The starting design is a 66-residue minibinder that lays two helices against an N-acetyltransferase domain-containing protein from Chloroflexota.

Target sequence: MDLKLVKPTKFLEAEFRAAISEFRKNGENQIESAFARSNYNFDTYLKMTKQAEAGFALPEGFVPFTTYWSVVDDKHVIGFCNFRHYLTNPLMIEGGHIGYSIRPSERRKGYGTQQLALLLEACRWMAYEKVMLTCDYDNIASAKIIEANGGVCSGEAISPRSLKKVLHYWINL

Starting binder: MDKKTLRKALKAFIKAFRKLKKKLHQAREKKKKKKDGDFKEFLADVVSAIDDFLEKVVKVYKKYLS

The binder's first helix runs from the target's Trp125–Glu129 stretch, past Tyr86, to the loop spanning Gly55 to Pro64. Its second helix returns across the target's Phe56, Ala54 and Lys50 and finishes beside Trp125. All structures and outcomes here come from computation, not measurement. Each mutant is built on the running best and compared with it, beginning with this design.

Q: What does H25Y do in the first helix?

A: Computed binding goes down sharply. His25 rests against the target's Leu58 and Pro64 and hydrogen-bonds to Tyr86 and the Phe62 backbone. Tyrosine keeps most of this but loses the bond to Tyr86, and contacts elsewhere slip, suggesting that the larger ring fits poorly.

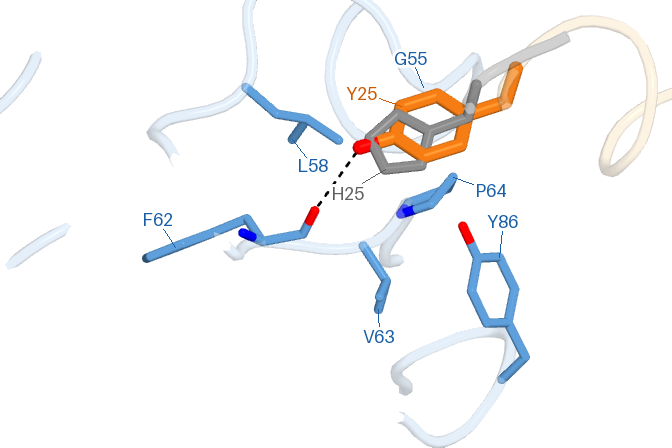
H25Y, with the old side chain in gray, the new one in orange, and target residues including Leu58, Phe62, Pro64 and Tyr86 in blue. Only one of the repeated predictions is pictured each time, with dashes for its possible hydrogen bonds; the discussion ignores those that don't recur across predictions.

Q: How does E55W fare in the second helix?

A: It is predicted to be deleterious. Glu55 forms a salt bridge with the target's Lys7, whereas tryptophan only grazes the target's Tyr68. The ring apparently offers little in exchange for the charge pair.

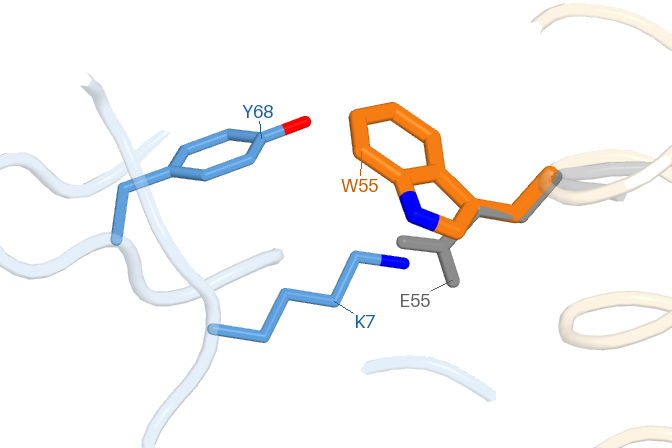
E55W with target Lys7 and Tyr68.

Q: What about a larger hydrophobic residue in the first helix, L10F?

A: The modelled interface deteriorates badly. Phenylalanine presses against the target's Trp125, which leucine only brushes, but the binder's Lys21 and His25 lose hydrogen bonds to the target backbone. Extra bulk at one end may unseat the rest of the helix.

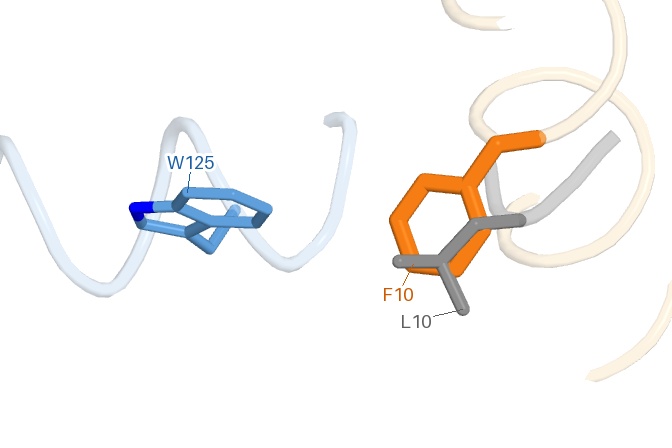
L10F beside target Trp125.

Q: What happens with R28Y, late in the first helix?

A: This swap is expected to hurt. Arg28 hydrogen-bonds to the backbone of the target's Gly55 and lies against Phe56. Tyrosine loses the bond and hardly meets Phe56, probably because a rigid ring cannot follow arginine's flexible path.

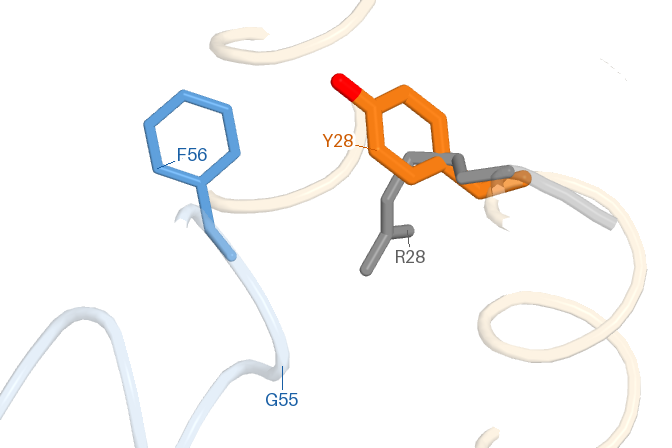
R28Y with target Gly55 and Phe56.

Q: What if D51E lengthens an acid on the second helix?

A: Computed binding goes down. Asp51 touches the target's Glu53 despite their shared negative charge. Glutamate keeps that charge but finds no stable contact, and the binder shifts, with His25 losing its bond to the target's Phe62.

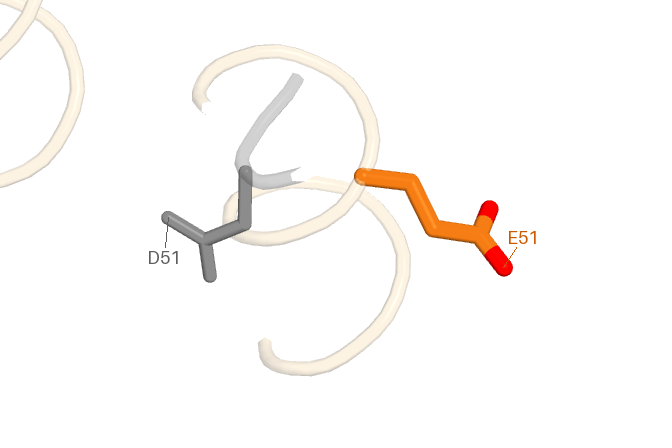
D51E, with the old binder laid onto the new pose and no target residue near enough to draw.

Q: How does R18Y play out in the middle of the first helix?

A: It is predicted to be strongly deleterious. Arg18 hydrogen-bonds to the target's Tyr128 and to the backbone of Met126 and Ala127. With tyrosine, the binder cannot be placed reliably, which suggests that arginine's spread of hydrogen-bond donors anchors it.

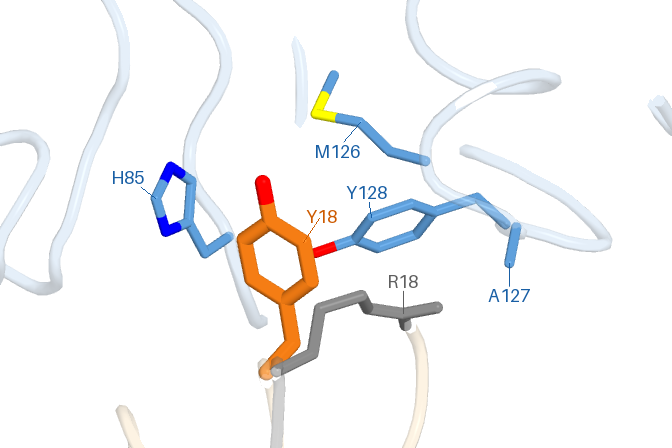
R18Y with target His85, Met126, Ala127 and Tyr128.

Q: And Q26M, at the edge of the first helix's contact face?

A: The modelled interface deteriorates greatly. Both side chains merely skim the target's Tyr86, yet the binder moves and loses contacts with the target's Trp125, Glu53 and Leu58. The local contacts do not explain why.

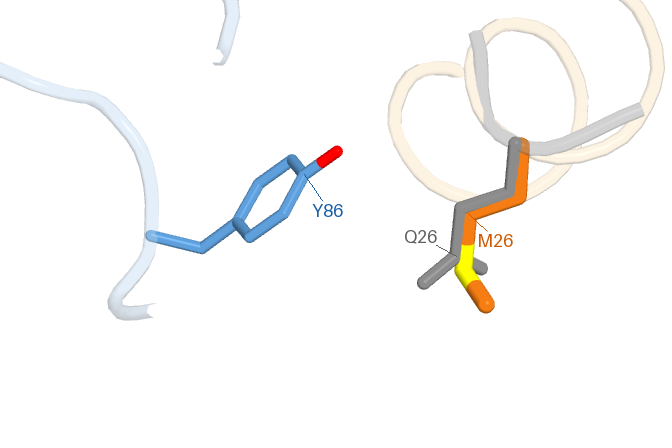
Q26M beside target Tyr86.

Q: What comes of removing the charge at binder position 51 with D51H?

A: Computed binding falls steeply. Histidine should ease repulsion from the target's Glu53, but no dependable binding arrangement emerges. Aspartate may contribute a fit that charge alone does not capture.

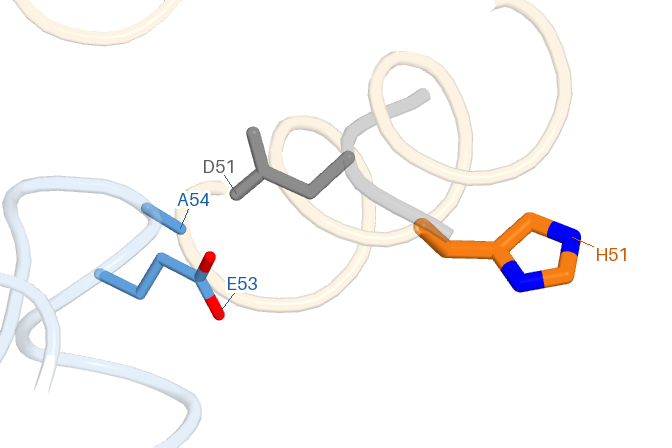
D51H laid onto the earlier design's pose, with target Glu53 and Ala54.

Q: What does R18H do in the first helix?

A: It is expected to hurt. Histidine still touches the target's Tyr128 and bonds to the Met126 backbone, but the hydrogen bonds to Ala127 and Tyr128 disappear. A shorter donor seems to do only part of arginine's job.

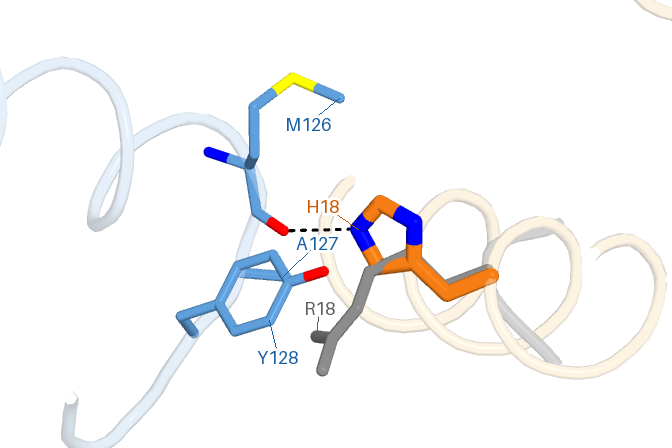
R18H with target Met126, Ala127 and Tyr128.

Q: And R18F at the same site?

A: This mutant is predicted to be highly deleterious. Its placement on the target is uncertain, and phenylalanine's side chain cannot supply any of arginine's hydrogen bonds. Together with tyrosine and histidine, it points to a need for both reach and donors.

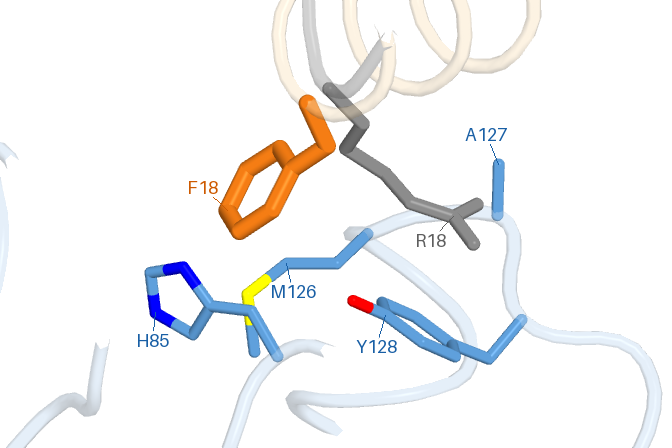
R18F with target His85, Met126, Ala127 and Tyr128.

Q: How does K62L fare near the end of the second helix?

A: Computed binding drops a long way. Lys62 lies against the target's Trp125, and the leucine mutant has no trustworthy pose. A long, flexible chain with a water-friendly tip may suit this spot better than a branched hydrophobic one.

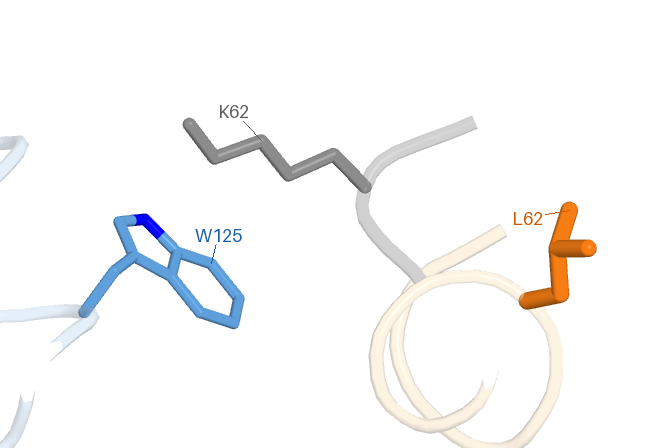
K62L laid onto the earlier design's pose, with target Trp125.

Q: What follows from V47W in the second helix?

A: The modelled interface deteriorates severely. Val47 nestles against the target's Ala54 and Phe56. Tryptophan holds no lasting contact, and the binder's His25 lets go of the target's Leu58 and Phe62. The space is probably too tight for so large a ring.

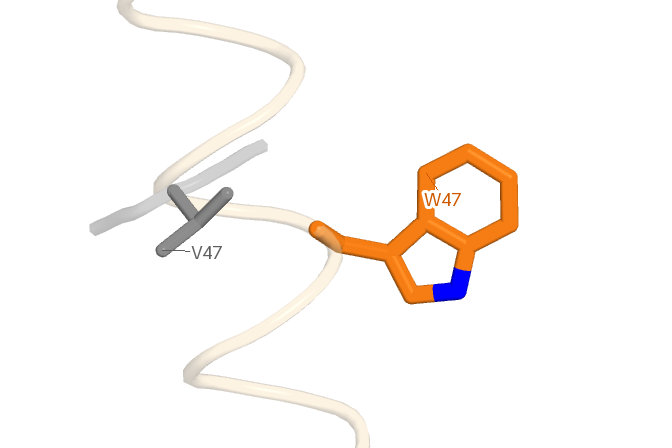
V47W, with the old binder laid onto the new pose and no target residue close enough to show.

Q: What does the charge reversal K40D do early in the second helix?

A: Computed binding goes up, and this mutant becomes the running best. Lys40 leans on the target's Phe56, which aspartate scarcely reaches. Farther away, the target's Trp125 gains contact with the binder's Leu10 and loses it with Tyr61. These changes offer no clear explanation, though aspartate often stabilizes the start of a helix and might do so here.

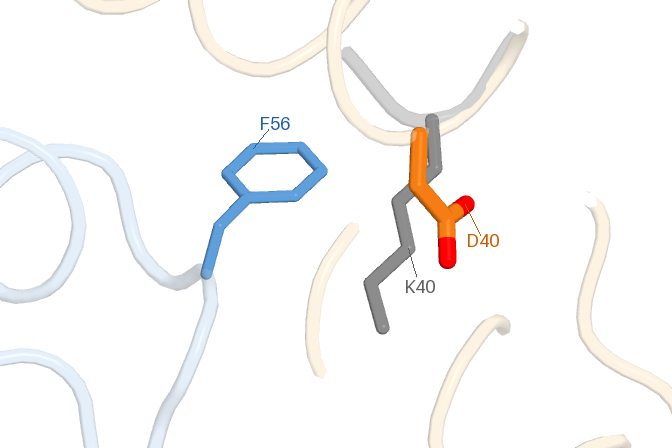
K40D beside target Phe56.

Q: With K40D carried forward, what does D51G do?

A: It is expected to hurt badly. Glycine removes the side chain that meets the target's Glu53, and the binder's position becomes uncertain. Glycine can loosen a helix, but glutamate and histidine also lose here, so aspartate's particular fit may matter.

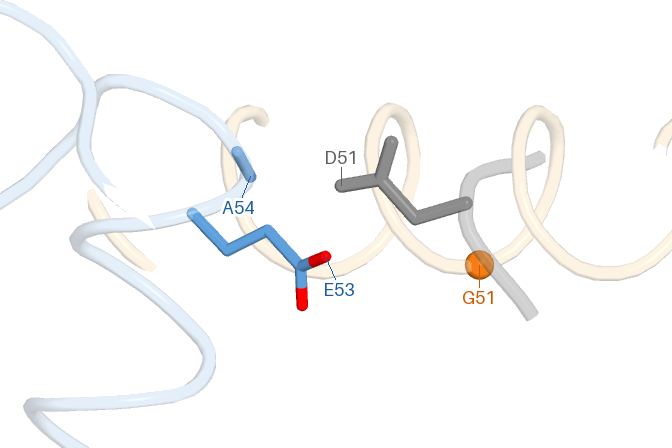
D51G laid onto the earlier design's pose, with target Glu53 and Ala54.

Q: How about V58I in the second helix?

A: The modelled interface improves, and V58I joins K40D in the running best. Both valine and isoleucine sit against the target's Trp125, and the binder's Tyr61 now returns to that ring. The extra carbon plausibly makes the hydrophobic fit snugger without crowding it.

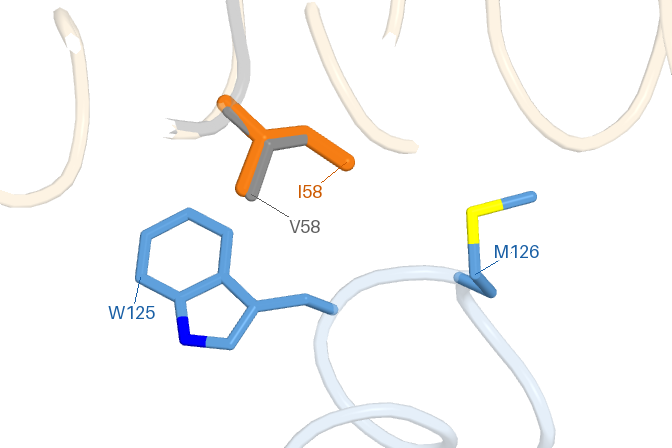
V58I with target Trp125 and Met126.

Q: What does H25I do to this double mutant?

A: It is predicted to be strongly deleterious. In the running best, His25 rests on the target's Leu58 and Pro64, while isoleucine makes only glancing contact with that loop. The binder's Glu41 also loses its salt bridge to the target's Lys47. Given the tyrosine result, a compact polar ring seems to fit best.

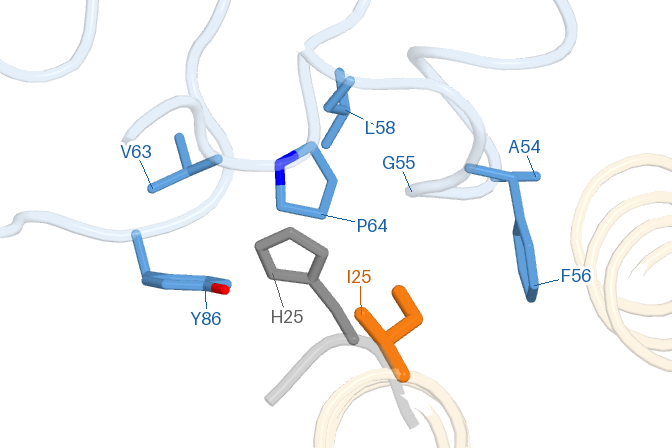
H25I with target residues including Phe56, Leu58, Pro64 and Tyr86.

Q: What is the effect of S48N, midway along the second helix?

A: Computed binding goes down sharply. Asparagine keeps serine's contact with the target's Lys50 and adds a hydrogen bond to its backbone. However, the binder's Val47 parts from the target's Phe56, and Asp51 from Glu53, so the new bond may come at the expense of neighboring packing.

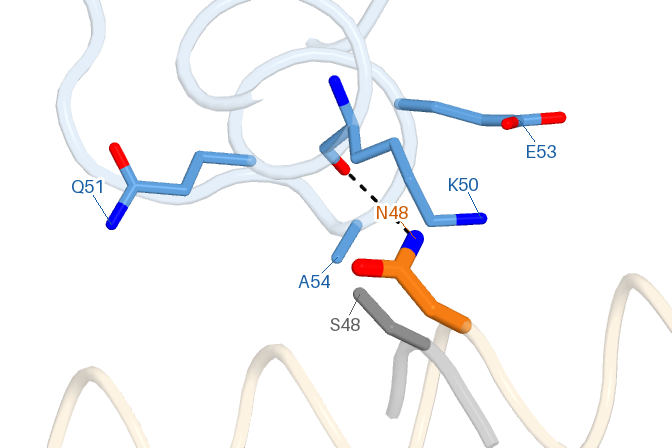
S48N with target Lys50, Gln51, Glu53 and Ala54.

Q: What does K19Y change in the first helix?

A: The swap is predicted to be neutral and is not kept. Neither lysine nor tyrosine engages the target consistently here, which probably explains the indifference.

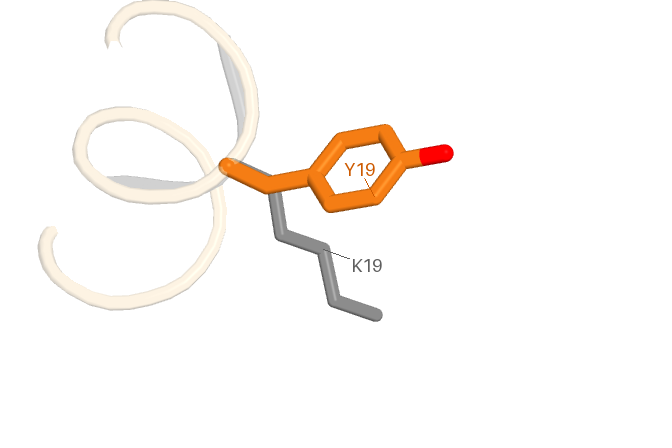
K19Y, with no target residue near enough to draw.

The overall best is K40D/V58I, with a confidently modelled interface and far better predicted binding than the starting design.

Final binder: MDKKTLRKALKAFIKAFRKLKKKLHQAREKKKKKKDGDFDEFLADVVSAIDDFLEKVIKVYKKYLS

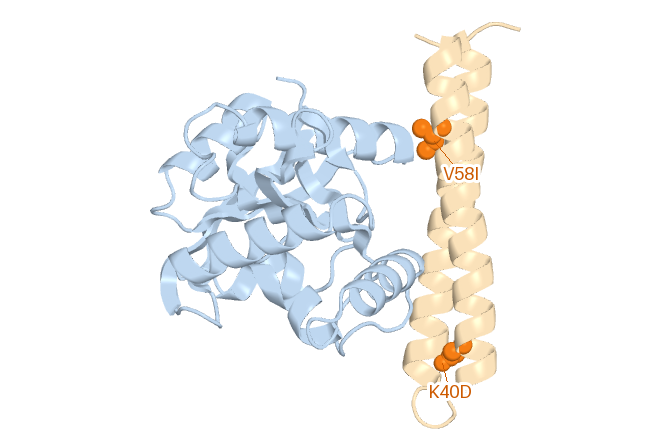
The final complex, with the target in pale blue, the binder in pale orange and the K40D/V58I side chains as orange spheres.

For this target, the predictions favor a long hydrogen-bond donor, arginine, at binder position 18 to reach the target's Met126 and Ala127 backbone. They prefer histidine at 25 against the target's Leu58 and Pro64, arginine at 28 by Gly55, and a small hydrophobic valine at 47 against Ala54 and Phe56. Around the target's Trp125, they favor the binder's Leu10, Ile58 and long-chained Lys62.

Among the binder's other polar positions, the predictions support Glu55 opposite the target's Lys7, aspartate at 40 and 51, a small serine at 48 and, for unclear reasons, glutamine at 26. They argue against introducing bulky aromatics at binder positions 10, 18, 25, 28, 47 or 55, and against gaining a local contact at the cost of the fit along both helices.